Client: A histidine sits in a target loop, next to an acidic stretch and a short helix. That is the site on N-formylglutamate amidohydrolase, from Paracoccaceae, that my nanobody faces.

The target sequence is PFHASLAAEIARLVALGRRPALIAVHSFTPVYHGETRRVELGVIHDEDPTLSLAVIEAAQGRGLETRLNEPYSAAGDVTHTIRLHAVPLRLPNTMLEIRNDLIADAPAQKAIAERLAPILTQALRAANALR

The starting nanobody is DVQLVESGGGLVQAGGSLGLSCAASGTIGSIAYVGWYRQAPGKQREMVATSLSETRLNYADSAKGRFTISRDNAKNTVYLQMNSLKPEDTAVYYCNYNTRDSDGRFHEYWGQGTQVTVSS

Consultant: I number each chain sequentially, without an antibody scheme. All structures and changes in binding here are predictions, not measurements. That histidine, target H45, meets binder Y33 in CDR1, while binder F106 in CDR3 rests on target D48, P49 and T50. Each variant is compared with the reference, the best design so far.

Client: What does F106R do?

Consultant: It is predicted to destabilize the complex greatly. No reliable pose emerges, so I can only infer that arginine poorly replaces the ring lying on target P49.

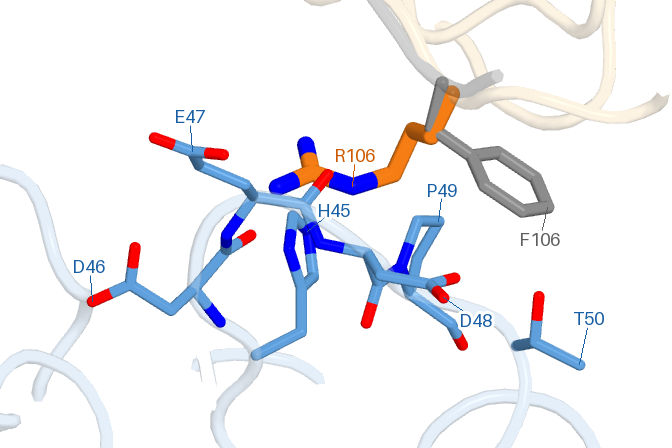
F106R laid onto the reference pose near target D48, P49 and T50, with the old side chain gray, the new one orange and target residues blue. Throughout, dashed lines are the polar contacts of just the one model drawn; only those that persist from model to model count as bonds in the text.

Client: And Y33F with F106E?

Consultant: Predicted binding is far weaker, and the placement is uncertain. Binder Y33 loses the hydroxyl available for its hydrogen bonds to target H45 and N69, and glutamate brings negative charge toward target D48. Either could be responsible.

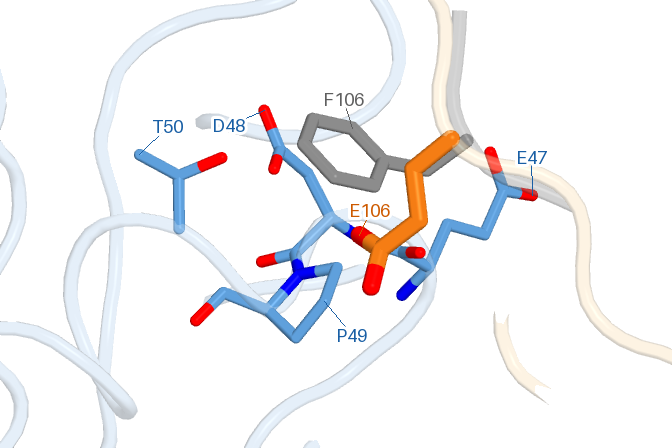
F106E laid onto the reference pose beside target E47, D48, P49 and T50.

Client: Suppose F106Y comes with E108R?

Consultant: That ranks worse. Binder E108, in CDR3, only grazes target H45 in the reference, but without a dependable pose for the variant I cannot apportion blame.

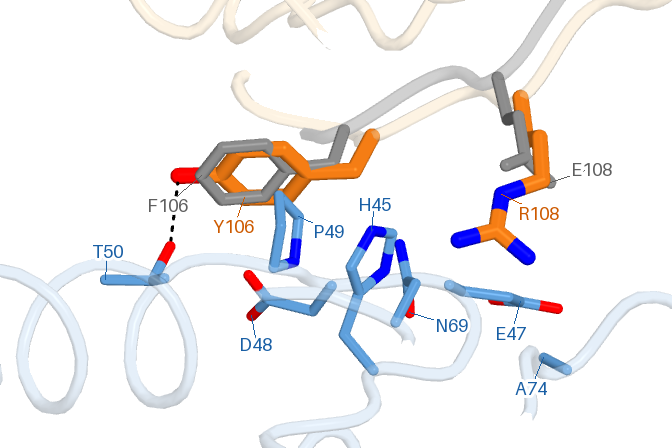
F106Y and E108R with target H45, D48, P49 and T50.

Client: What about Y33S alone?

Consultant: It is predicted to diminish binding sharply. The pose is unresolved, but serine is probably too short to cover target H45, L53 and L68 as tyrosine does.

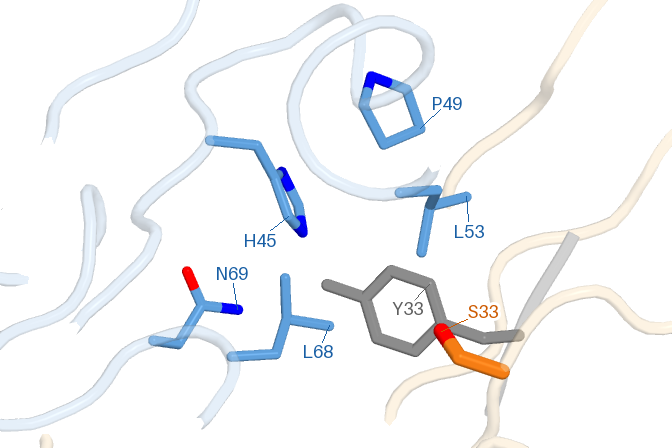
Y33S among target H45, L53, L68 and N69.

Client: Y33N with R105Y?

Consultant: This variant ranks far worse, with no trustworthy pose. It removes a CDR3 positive charge from near target R90, but also puts a small polar residue against the target leucines, which may cost more. The starting design remains the reference.

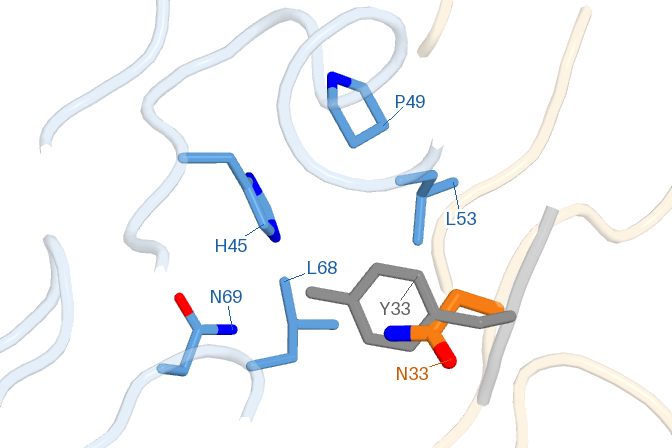
Y33N laid onto the reference pose near target H45, L53, L68 and N69.

Client: How about L52I and N58Q in CDR2?

Consultant: Together they are predicted to stabilize the complex greatly, and become the reference. Binder L52 merely brushes the target, whereas I52 packs against target I56 and L68. Binder N58 has no lasting contact, but the longer Q58 lies along target R67 and L68, hydrogen bonding to the L68 backbone and to E70. This apparently outweighs losing the salt bridge from binder R56 to target E57 and the hydrogen bond from binder Y37 to target N69.

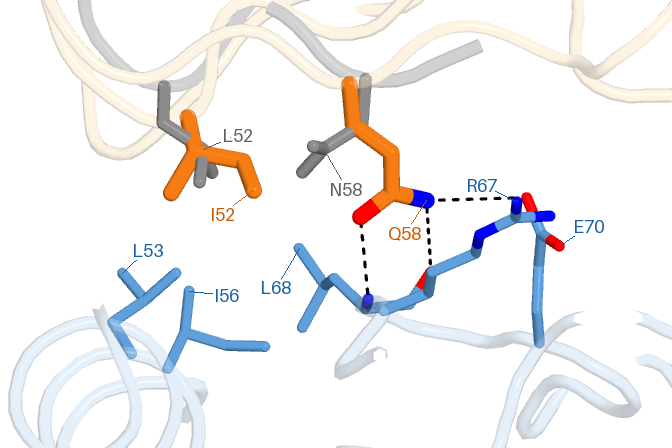
L52I and N58Q with target I56, R67, L68 and E70.

Client: Now Y33I with F106Y?

Consultant: It ranks about level, so the reference stays. Binder I33 gives up the hydrogen bonds but still covers target H45, L53 and L68, and adds P49. Binder Y106 keeps its packing and hydrogen bonds to target T50. Nonpolar coverage may be the main job of position 33, though the mutations could offset each other.

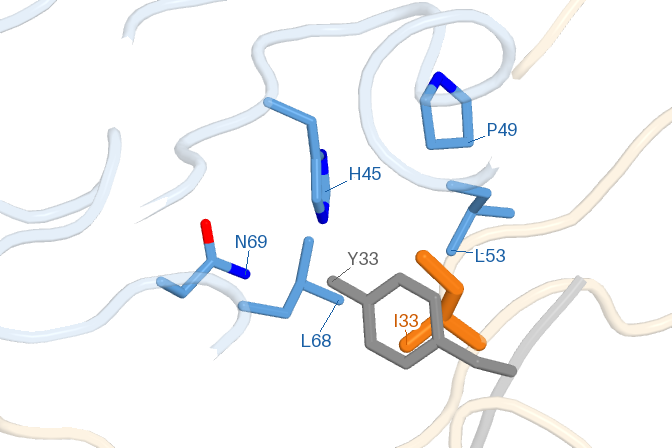
Y33I among target H45, P49, L53 and L68.

Client: A32L with R105K?

Consultant: This pair is predicted to bind more tightly and is carried forward. In CDR1, leucine settles against target P49, which alanine hardly reaches. Binder K105 has no steady contact, so the like-charge approach to target R90 disappears. Better packing, less repulsion or both could explain the gain.

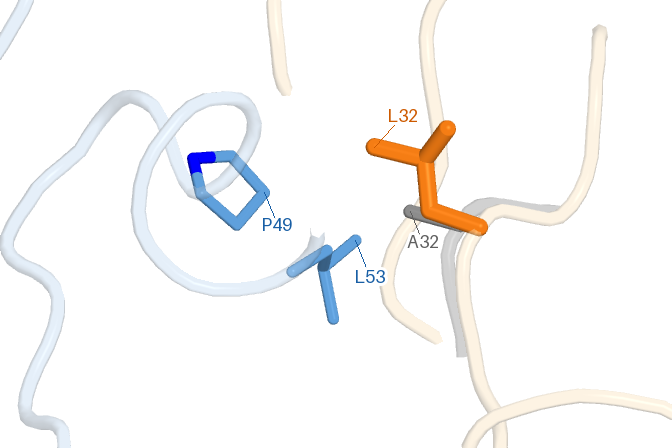
A32L beside target P49 and L53.

Client: R56M with F106I?

Consultant: Predicted binding is essentially unchanged, and neither mutation is kept. Binder R56 touches target I56 and hydrogen bonds to the T66 backbone, while methionine lies against target E57 and Q60 instead. Binder I106 holds target D48 and P49 and adds E47, suggesting that an aromatic ring is optional there.

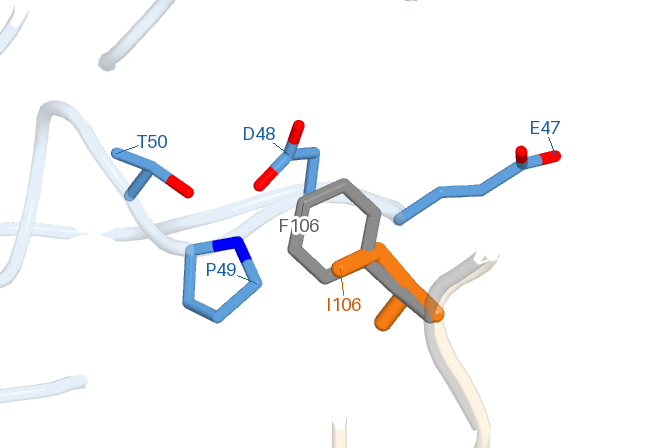
F106I against target E47, D48 and P49.

Client: What happens with Q58N, the reversion?

Consultant: It ranks far worse. Asparagine loses the contacts with target R67, L68 and E70, and the returning salt bridge between binder R56 and target E57 does not compensate. This isolates glutamine's value: its extra methylene probably lets the amide reach the target strand.

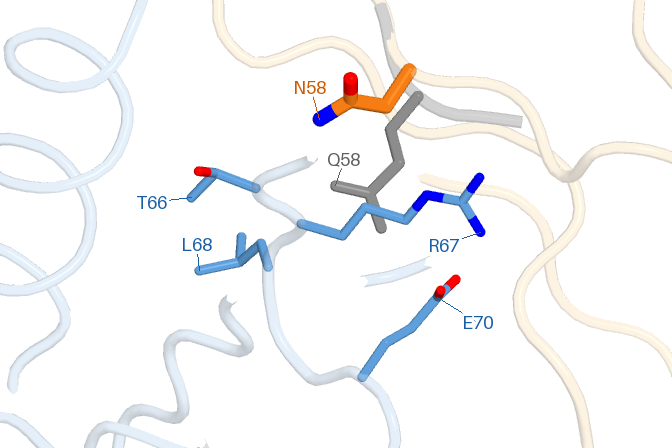
Q58N near target R67, L68 and E70.

Client: And Y33W?

Consultant: It is predicted to bind much more weakly. Tryptophan still covers target H45, L53 and L68 and adds P49, but tyrosine's hydrogen bonds go. Binder L32 also leaves target P49, and binder Q58 loses its bond to target E70. Since isoleucine seems tolerated without a hydroxyl, I suspect the larger ring disturbs the fit.

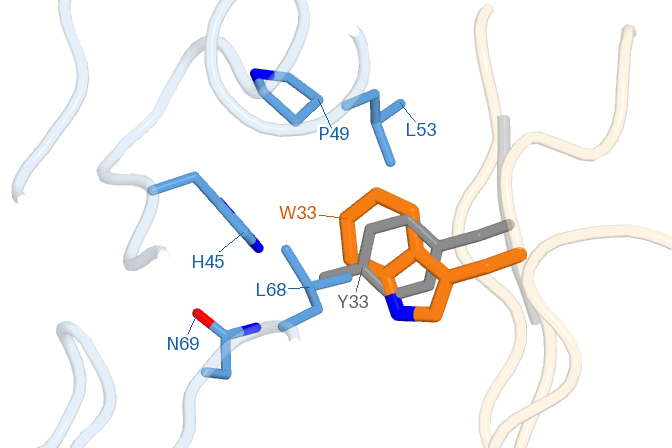
Y33W among target H45, P49, L53 and L68.

Client: Y33K with F106R?

Consultant: A large drop in binding is predicted, with no credible pose. Both mutations put charge where rings provide packing, and F106R alone already ranks poorly, so lysine's share is unknown.

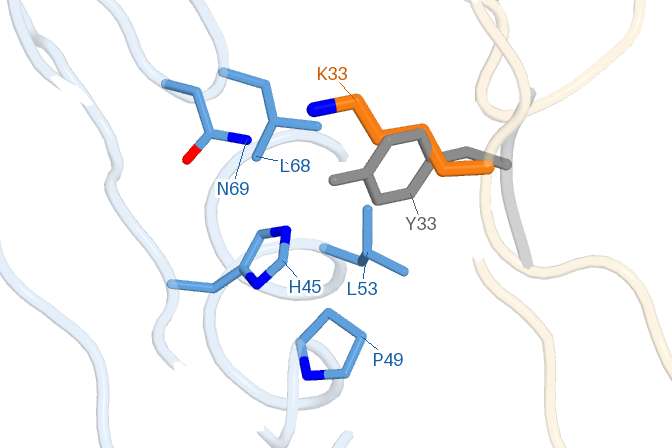
Y33K laid onto the reference pose near target H45, L53 and L68.

Client: I52M with F106K?

Consultant: They are predicted to destabilize the complex. Binder M52 adds target L53 to its contacts, and binder K106 keeps the packing while forming a salt bridge with target D48. Those contacts do not explain the decline.

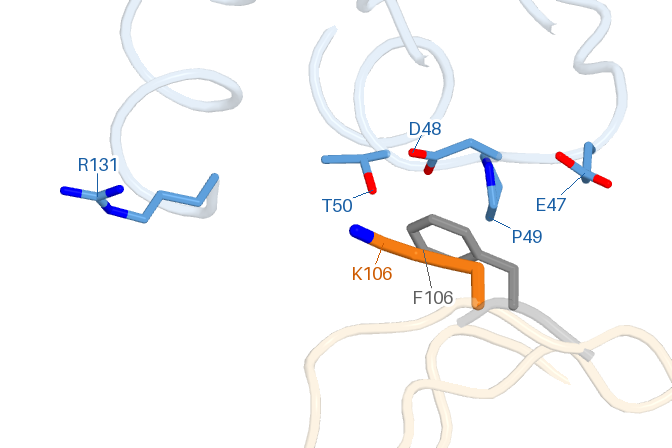
F106K beside target E47, D48 and P49.

Client: F106N by itself?

Consultant: It ranks worse. Asparagine still touches target P49 but loses D48, so a short polar side chain probably covers too little of this surface.

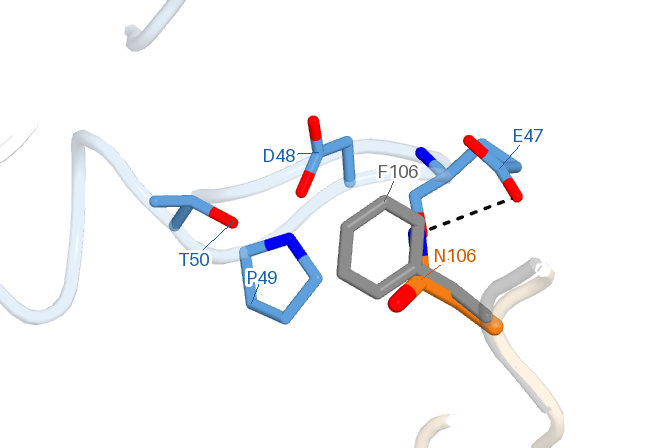
F106N near target D48, P49 and T50.

Client: What about R56F?

Consultant: The prediction is roughly neutral, leaving the reference in place. Phenylalanine packs against target I56 and Q60 but cannot bond to the T66 backbone. The backbone of binder Y59 gains a hydrogen bond to target R67, while the links from binder Q58 to target E70 and binder D61 to target R67 vanish. Gains and losses seem to cancel.

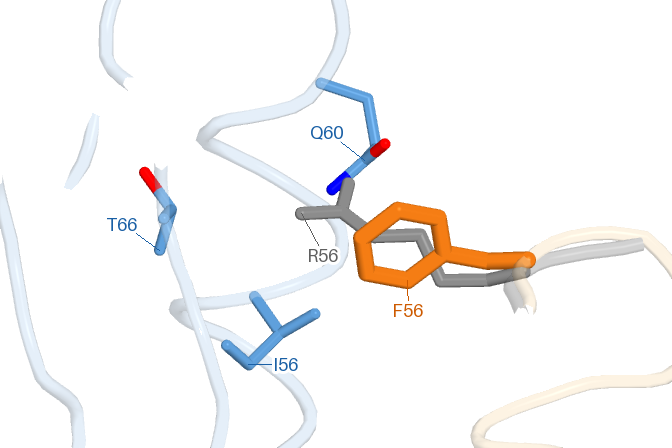
R56F with target I56, Q60 and T66.

Client: And R56V?

Consultant: It is predicted to boost binding and becomes the reference. Valine trades target I56 and T66 for Q60, and binder S53 now hydrogen bonds to target E57. Binder Y59, Q58 and D61 change as they do with phenylalanine, and binder K64 nears the like-charged target R38. The compact side chain may give S53 room to engage, though that is an inference.

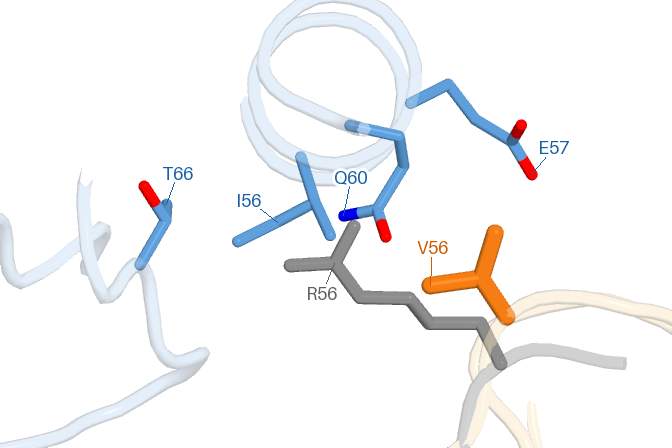
R56V with target I56, E57, Q60 and T66.

Client: Which design comes out best overall?

Consultant: That one, carrying A32L, L52I, R56V, N58Q and R105K. It ranks far better than the start, with a confidently predicted interface.

Its sequence is DVQLVESGGGLVQAGGSLGLSCAASGTIGSILYVGWYRQAPGKQREMVATSISETVLQYADSAKGRFTISRDNAKNTVYLQMNSLKPEDTAVYYCNYNTRDSDGKFHEYWGQGTQVTVSS

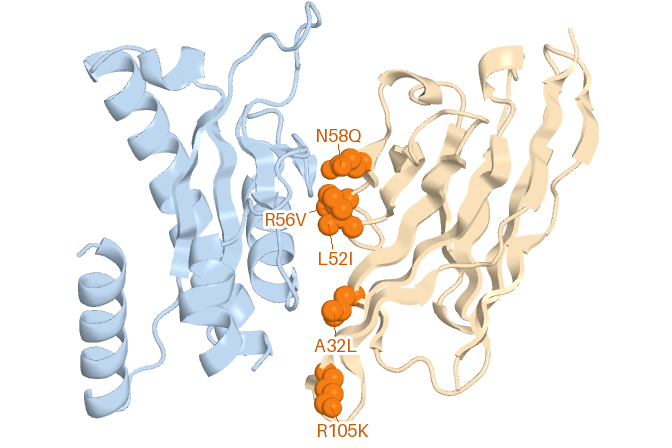
The final complex, with the target pale blue, the binder pale orange and side chains that differ from the start as orange spheres.

Client: So what does this target want from a binder?

Consultant: The predictions favor Y33 over target H45, L53 and L68, and Q58 reaching the target strand at R67 and L68. They favor a sizable, largely nonpolar residue such as F106 on target D48 and P49, and a compact V56 by target Q60. Binder L32 on target P49, I52 on target I56 and L68, and K105 clear of target R90 also fit, though each arrives with another mutation.

They disfavor serine or tryptophan at binder position 33, asparagine at 58, and arginine or asparagine at 106. Every variant with a charge at 106 ranks worse, despite the acidic target residues nearby, so close packing looks more useful here than added salt bridges.